Shaping a minibinder against 2-hydroxychromene-2-carboxylate isomerase

The site on this alphaproteobacterial isomerase posed a mixed chemical problem. Proline-rich loops offered shallow nonpolar surface and exposed backbone, with aspartates and glutamates around them. A binder had to cover the nonpolar part while keeping those charges paired or in water.

Target sequence: MPQIDFFYFFGSCYAYLSVMRIEKLAEEAGVEVRWRPFSVRDLMTEKGYFLRTQPTKMDYIFRDVERRARLHGIPFEKPPIWPTDPDQLANRAGIAAFIQGWGREYTKTSFRAWFDGMPLGAEESLNEILTSLGKEPQSIIDLANSPEIRERYNQETDAARQLGIFGSPTFAVGQEIFWGDDRLEEALAWAKGQHPALLR

Starting binder, 88 residues: GEEEEEEEEEEDKFFDEVFQKKFKKDFEKFKKRSKKSGKYLDSLFKKFLKYAKYWFKFLKKYAPDLSPEELLELILKIFRFLLRKVRR

A model of the two together, with the target as the first chain:
């Protein structure tokens, strides 16, 4: 079965669109998806920012995400406070969740909660999310903060860096990368050898 | 320790005395103007109070330099966000 790597960051509004769309599209295409949370912030020079002033570029991004969400029938409202999760706890909890085999459900639940108004990465938010998934929250939070999970998160980020990934979401087919939610369908076609650029 | 528990109790008191009372008053005004059912609106307000408390604790932890006024303004953005999502 053809396979793509879905690299995403729990803090990316564009990644939300892909999280909500990818499973149906991949199933219809007969493509397997590997879900790969990583730190896009570590690949950028944007360290330590929290509650920053929104520049003109960010205004554009939120309007663009809103348009694309409407295009795909996905509920979206611009987050009132952004960026969030300065410790990236939501991402590390995602690494733990994938190791234990429920990472997709965790990812979808967390992104939905964030855009429903819940603070991404807050411990109380994680308690509610993890409880709803049948997990014991303190155990998962402790694991997410462990040296092992921190190292696994760093390894995922290093893998993204080695592929030349610079943003979220990014879909990878081997060494070929497709950046942005609007490239998801093309990445699926590429994985099947059916992308027009591969055809003679 | 004892210092962390004392700070948490002060945070809960501040939230209860300032934020909940203000938001409840504004929500009752919104409820009177809305065509949505009272039961539906009450459940949404409970969700708002829960998320506002999550945000309050989160902002105190990760943005400790915020003044009480700045913190209130940020929580008001969350209130307006939820009202906008359910406004009809």
């Amino acid at each position: 079965m053809p396979q793509i790597d879905f690299f995403y960051f729990f803090g990316s509004c564009y990644a939300y669109l892909s999280v909500m769309r990818i499973e149906k599209l991949a199933e219809e295409a007969g493509v397997e998806v590997r879900w790969r949370p990583f730190s896009v912030r570590d690949l950028m020079t944007e360290k330590g920012y929290f509650l920053r002033t929104q520049p003109t570029k960010m205004d554009y991004i939120f309007r663009d995400v809103e348009r694309r969400a409407r295009l795909h029938g996905i509920p979206f409202e611009k987050p009132p406070i952004w960026p969030t999760d300065p410790d990236q706890l939501a991402n590390r909890a995602g690494i733990a969740a994938f190791i234990q085999g429920w990472g997709r459900e965790y990812t979808k639940t967390s992104f939905r909660a964030w855009f429903d108004g819940m603070p991404l990465g807050a411990e109380e938010s994680l308690n509610e999310i993890l409880t709803s998934l049948g997990k014991e929250p303190q155990s998962i939070i402790d694991l997410a903060n462990s040296p092992e999970i921190r190292e696994r998160y760093n390894q995922e980020t290093d893998a993204a860096r080695q592929l030349g990934i610079f943003g979220s979401p990014t879909f990878a087919v081997g060494q070929e990368i497709f950046w942005g939610d609007d490239r998801l369908e093309e990445a699926l076609a590429w994985a099947k050898g059916q992308h027009p650029a591969l055809l003679r | 320790g004892e210092e962390e528990e004392e700070e948490e109790e002060e945070e809960d008191k501040f939230f209860d005395e300032v934020f909940q009372k203000k938001f409840k008053k504004d929500f009752e005004k919104f409820k009177k103007r809305s065509k949505k059912s009272g039961k539906y609106l009450d459940s949404l307000f409970k969700k708002f109070l829960k998320y506002a408390k999550y945000w309050f604790k989160f902002l105190k932890k990760y943005a400790p330099d915020l003044s009480p006024e700045e913190l209130l303004e940020l929580i008001l953005k969350i209130f307006r966000f939820l009202l906008r999502k359910v406004r009809r």

The binder began with its second and third helices against the site. Aromatic side chains lay on the target's loops, while lysines and an arginine paired with the target's Glu77, Asp116 and Glu128. All structures and binding effects here were computed, not measured, and may be mistaken. Each design was made from the best so far, the working design, and compared with it.

1. K57Q/F58E was predicted to bind much more weakly than the start, and no reliable pose emerged. Both positions lay in the binder's second helix, where Lys57 had grazed the target's Glu124 and Phe58 had rested on the target's Phe50, Pro86 and Ala122. A carboxylate probably suited that nonpolar patch poorly, although the lysine's charge was lost too.

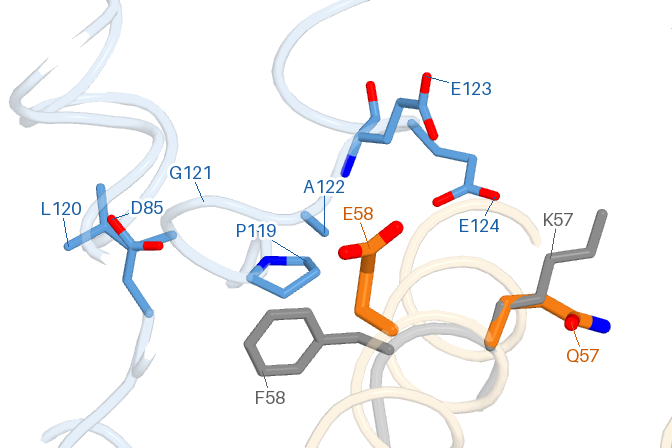
K57Q/F58E near target Pro119, Ala122 and Glu124, with old side chains in gray, new ones in orange and target residues in blue. Throughout, dashed lines are the polar contacts of just the one model drawn; only those that persist from model to model count as bonds in the text.

2. Y51M/Y62T was expected to reduce affinity sharply. The binder's Tyr51 had hydrogen-bonded to target Asp116 and lain along Gly117 and Met118, while its Tyr62, farther along the second helix, covered target Phe50, Pro86 and Asp87. The variant could not be placed with confidence. Methionine lacks the hydroxyl and threonine the reach, so either loss could have mattered.

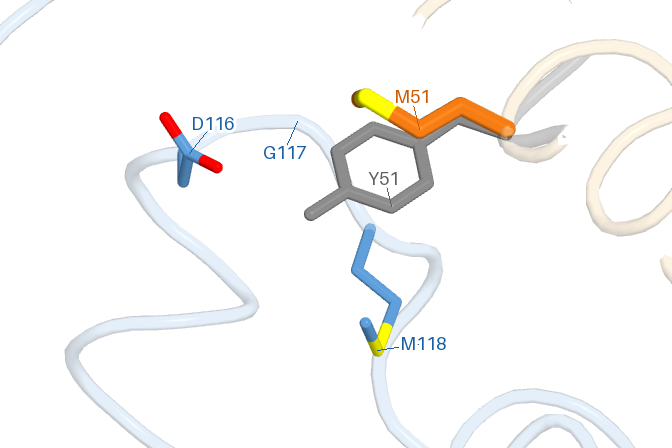
Y51M beside target Asp116, Gly117 and Met118.

3. For Y51M/L59A/L82M, predicted binding was far weaker, with no dependable pose. Besides removing the Tyr51 ring, this shortened the binder's Leu59, which had touched target Leu51, and altered its Leu82, which only brushed target Asp116. Suspicion fell on the replacement shared with design 2, though it was never tested alone.

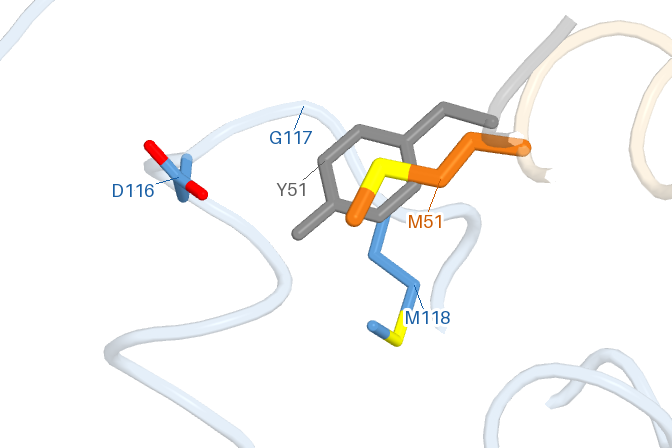
Y51M with target residues Asp116 to Met118.

4. Y54P/A63G was predicted to bind much more weakly and left the complex unresolved. The binder's Tyr54 had spanned target Met118, Pro119, Glu124 and Ser125 and hydrogen-bonded to Glu128; its loop residue Ala63 hardly reached target Leu51. Proline removed that broad ring and, lacking an amide hydrogen, probably disturbed the second helix as well.

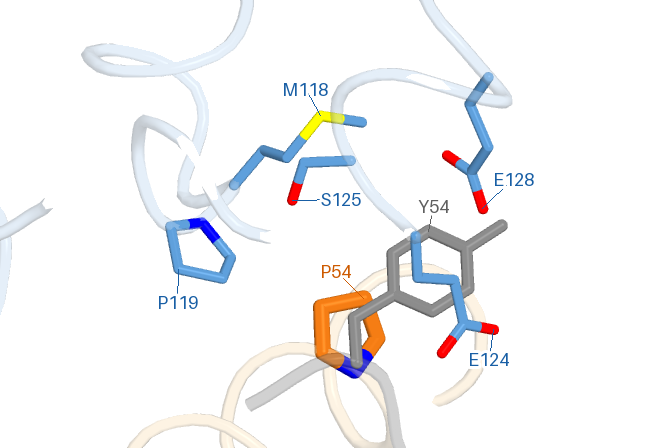
Y54P facing target Met118, Pro119, Glu124, Ser125 and Glu128.

5. Y51T/F81Y/L82E was expected to reduce affinity, and the binder adopted a different pose. Its Thr51 kept no lasting contact. In its third helix, Phe81 had lain on target Glu77, Pro80, Asp116 and Gly117, whereas Tyr81 met Pro119 and hydrogen-bonded to Glu128. The binder's Glu82 moved against target Ala122 and Glu124. These new contacts apparently did not make up for the old, and the start remained the working design.

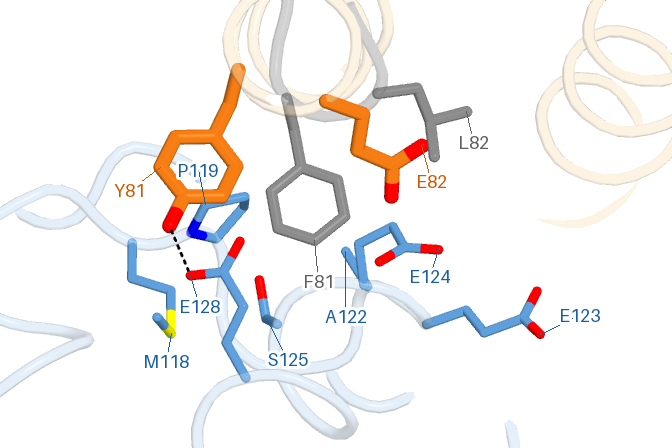
F81Y/L82E near target Pro119, Ala122, Glu124 and Glu128.

6. W55N/I78Y/F81R was predicted to bind more tightly and became the working design. The binder's Asn55 gave up much of the tryptophan's packing but retained contact with target Pro119 and the hydrogen bond to the Gly117 backbone. Where its Ile78 had touched target Pro80 and Ile81, Tyr78 stretched across Glu77 to Pro80 and reached Gly117. Its Arg81 formed a salt bridge with target Glu77 and a hydrogen bond to the Lys78 backbone, plausibly serving this polar edge better than phenylalanine. The pose shifted, and the binder's Tyr51 exchanged its hydrogen bond to target Asp116 for one to Glu128. No single replacement could be credited.

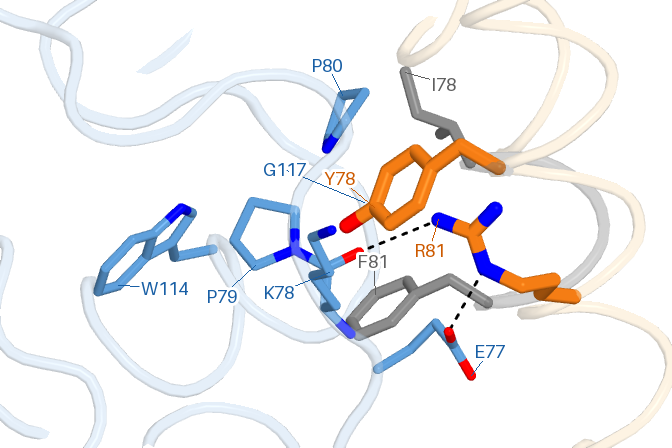
I78Y/F81R against target Glu77 to Pro80, Trp114 and Gly117.

7. A large drop in affinity was expected from K47Y/F58L, which yielded no convincing pose. In the second helix, the binder's Lys47 had formed a salt bridge with target Asp116, and its Phe58 had covered target Pro119 to Ala122. Tyrosine could not supply the charge, and leucine, though nonpolar, probably covered less of that loop.

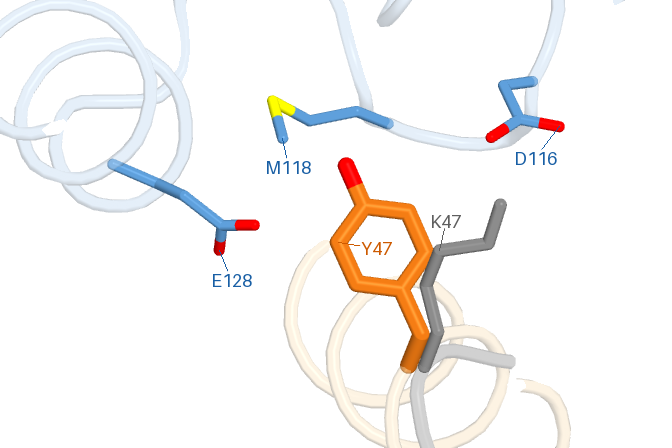
K47Y near target Asp116, Met118 and Glu128.

8. F48I/Y54V/Y78L was predicted to bind far more weakly, without a settled pose. The binder's Phe48 had been only marginally in contact with target Asp116. Its Tyr54, however, had engaged target Pro119, Glu124 and Glu128, and its Tyr78 the loop around Pro79. Smaller aliphatic groups presumably left those surfaces uncovered.

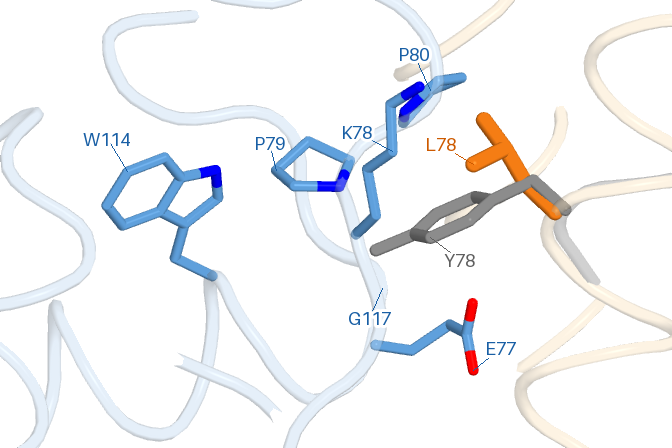
Y78L beside target Glu77 to Pro80, Trp114 and Gly117.

9. K47E/Y54F/Y78L was expected to reduce affinity greatly, and its placement was uncertain. The binder's Glu47 put a negative charge where lysine had paired with target Asp116, Phe54 lacked the hydroxyl that had bonded to target Glu128, and Leu78 again removed a broad ring. The charge reversal or the smaller leucine could have sufficed, so little was learned about the hydroxyl.

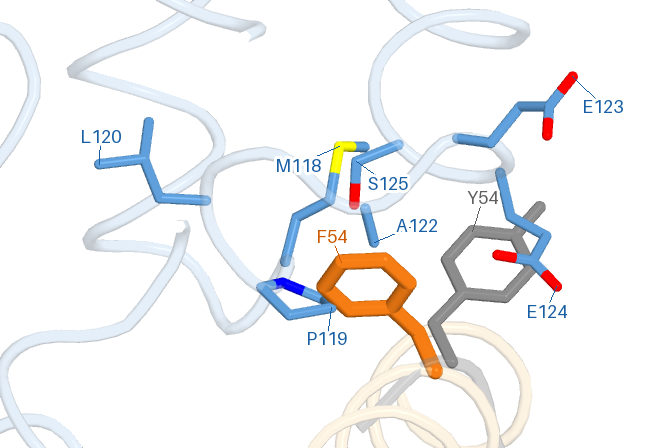
Y54F near target Met118, Pro119, Glu124 and Ser125.

10. With K47Y/N55Q/A63Y, the binder was predicted to bind much more weakly and found no reliable pose. Its Lys47 could no longer pair with target Asp116. Glutamine lengthened the side chain with which Asn55 had bonded to the target's Gly117 backbone, perhaps spoiling the geometry, and Tyr63 added bulk to a binder loop that had just skimmed target Ile81.

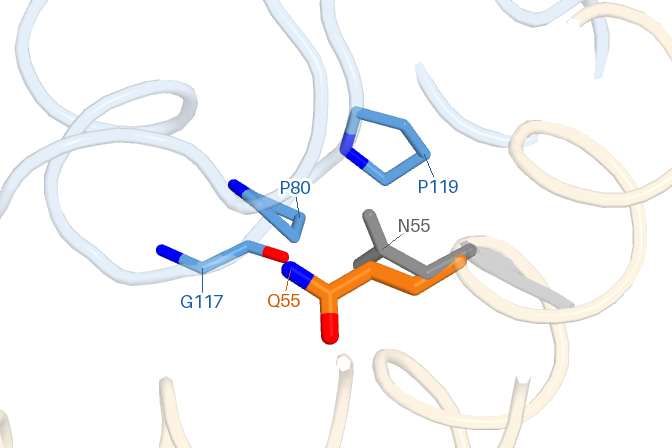
N55Q among target Pro80, Gly117 and Pro119.

11. Y54W/K85R was expected to enhance affinity, and both replacements were carried forward. The binder's Trp54 lost the tyrosine's hydrogen bond to target Glu128 but packed against that residue, adding Met118 and Ser125 to the contacts with Pro119 and Glu124. Ring area may therefore have mattered more than the hydroxyl. In the third helix, Lys85 had paired with target Glu66 and Glu77 and bonded to the Phe76 backbone, but sat near the positive Arg70. Arg85 simply lay against target Glu77, so relief of repulsion was another possible cause. The binder's Phe58 also gained contact with target Pro86, and its Tyr62 a hydrogen bond to Asp87.

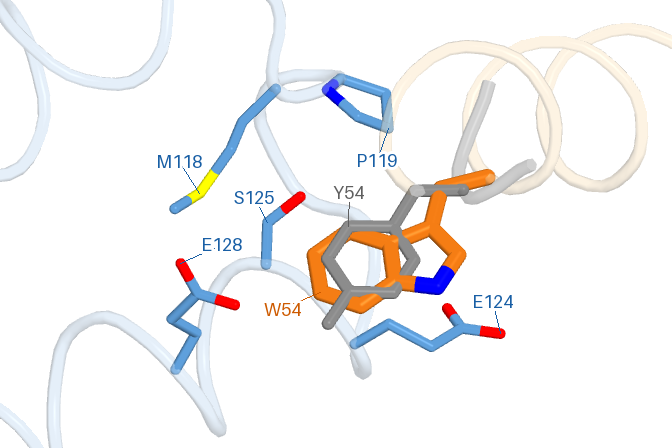
Y54W against target Met118, Pro119, Glu124, Ser125 and Glu128.

12. K50L/L59Q was predicted to bind much more weakly than the new working design, and no trustworthy pose was obtained. The binder's Lys50 had paired with target Glu128, and its Leu59 had rested on target Pro80. Each replacement seemed mismatched, one being nonpolar opposite a charge and the other polar opposite a proline ring.

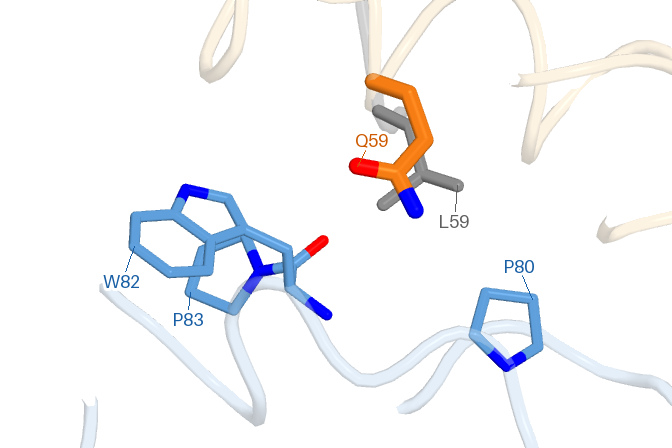
L59Q near target Pro80, Trp82 and Pro83.

13. K50R/S67T/I75L was expected to lower affinity substantially. The pose shifted, and the binder's Arg50 only grazed target Glu123, whereas the lysine had paired with Glu128. Binder loop position 67 stayed clear of the target, while Leu75 in the third helix newly touched target Ile81. The binder's Arg85 gained a salt bridge to target Asp116, but its Lys47 lost one, its Phe58 left Pro119, and its Tyr62 lost the bond to Asp87. The contacts did not reveal which replacement drove the movement.

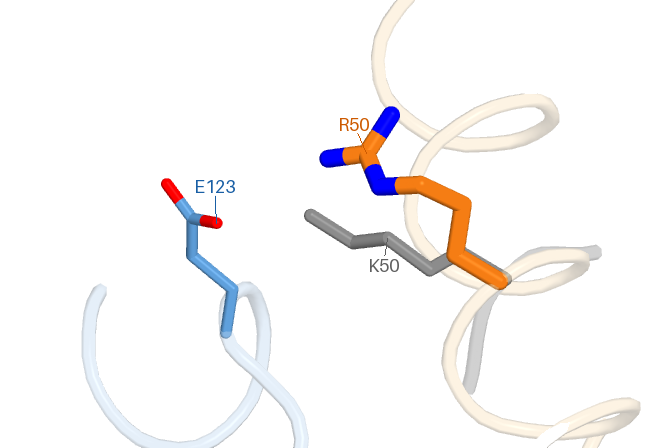
K50R near target Glu123.

14. Much weaker binding was predicted for A63H/E73K, with no secure pose. Neither the binder's loop residue Ala63 nor Glu73 in its third helix had been in steady contact with the target, so the interface offered no explanation. An effect on the binder's own fold was possible.

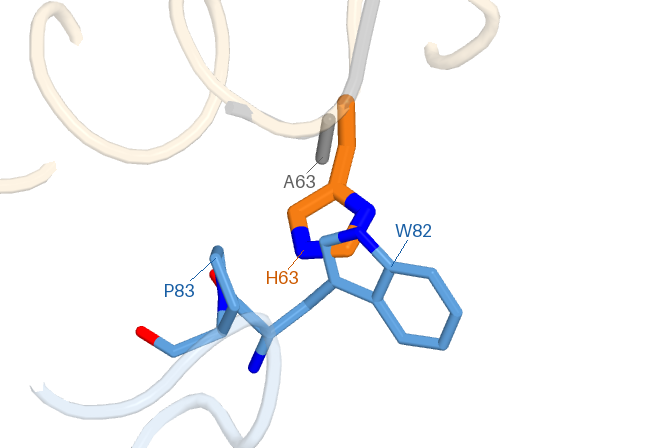
A63H near target Trp82 and Pro83.

15. K50R/D65E was predicted to leave affinity essentially unchanged and was not adopted. The binder's Arg50 kept the salt bridge to target Glu128, and loop position 65 made no steady contact before or after. Arginine could thus stand in for lysine, suggesting that the loss in design 13 involved its other replacements.

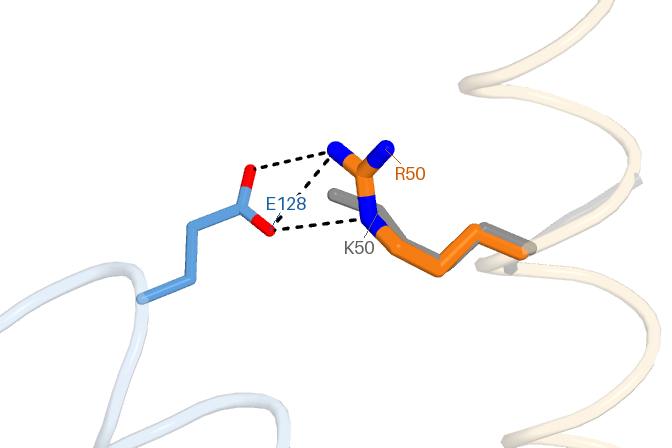
K50R with target Glu128.

The best overall was design 11, which carried Y54W/W55N/I78Y/F81R/K85R. It had a confidently modelled interface and was predicted to bind far more tightly than the start.

Final binder: GEEEEEEEEEEDKFFDEVFQKKFKKDFEKFKKRSKKSGKYLDSLFKKFLKYAKWNFKFLKKYAPDLSPEELLELILKYFRRLLRRVRR

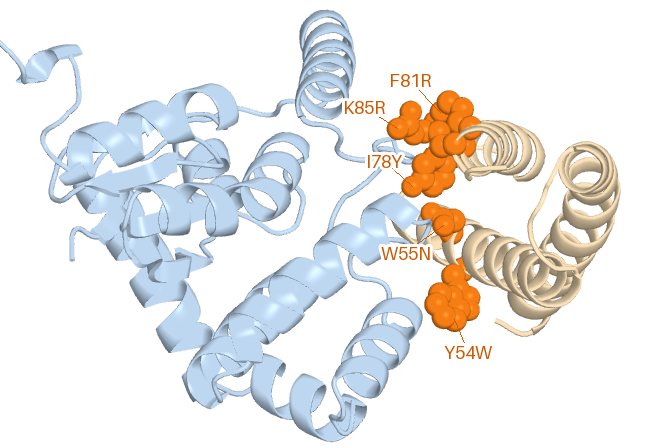
The final complex, with the target in pale blue, the binder in pale orange and side chains that differ from the start as orange spheres.

The predictions favored broad aromatic side chains over the target's loops: binder Tyr51 on Gly117 and Met118, Trp54 from Met118 to Glu128, Phe58 on Pro86 and Pro119, Tyr62 on Pro83 to Asp87, and Tyr78 along Glu77 to Pro80. Among them, a short amide at binder position 55 bonded to the target's Gly117 backbone, and a nonpolar Leu59 met its Pro80. Positive charges answered the target's acids, with binder Lys47 opposite Asp116, lysine or arginine at 50 opposite Glu128, Lys57 opposite Glu124, and Arg81 opposite Glu77.

The predictions disfavored shrinking those rings, neutralizing or reversing those charges, placing polar groups on the nonpolar patches, and putting proline in the second helix. Because replacements always came in groups, this overall pattern was better supported than the preference at any one position.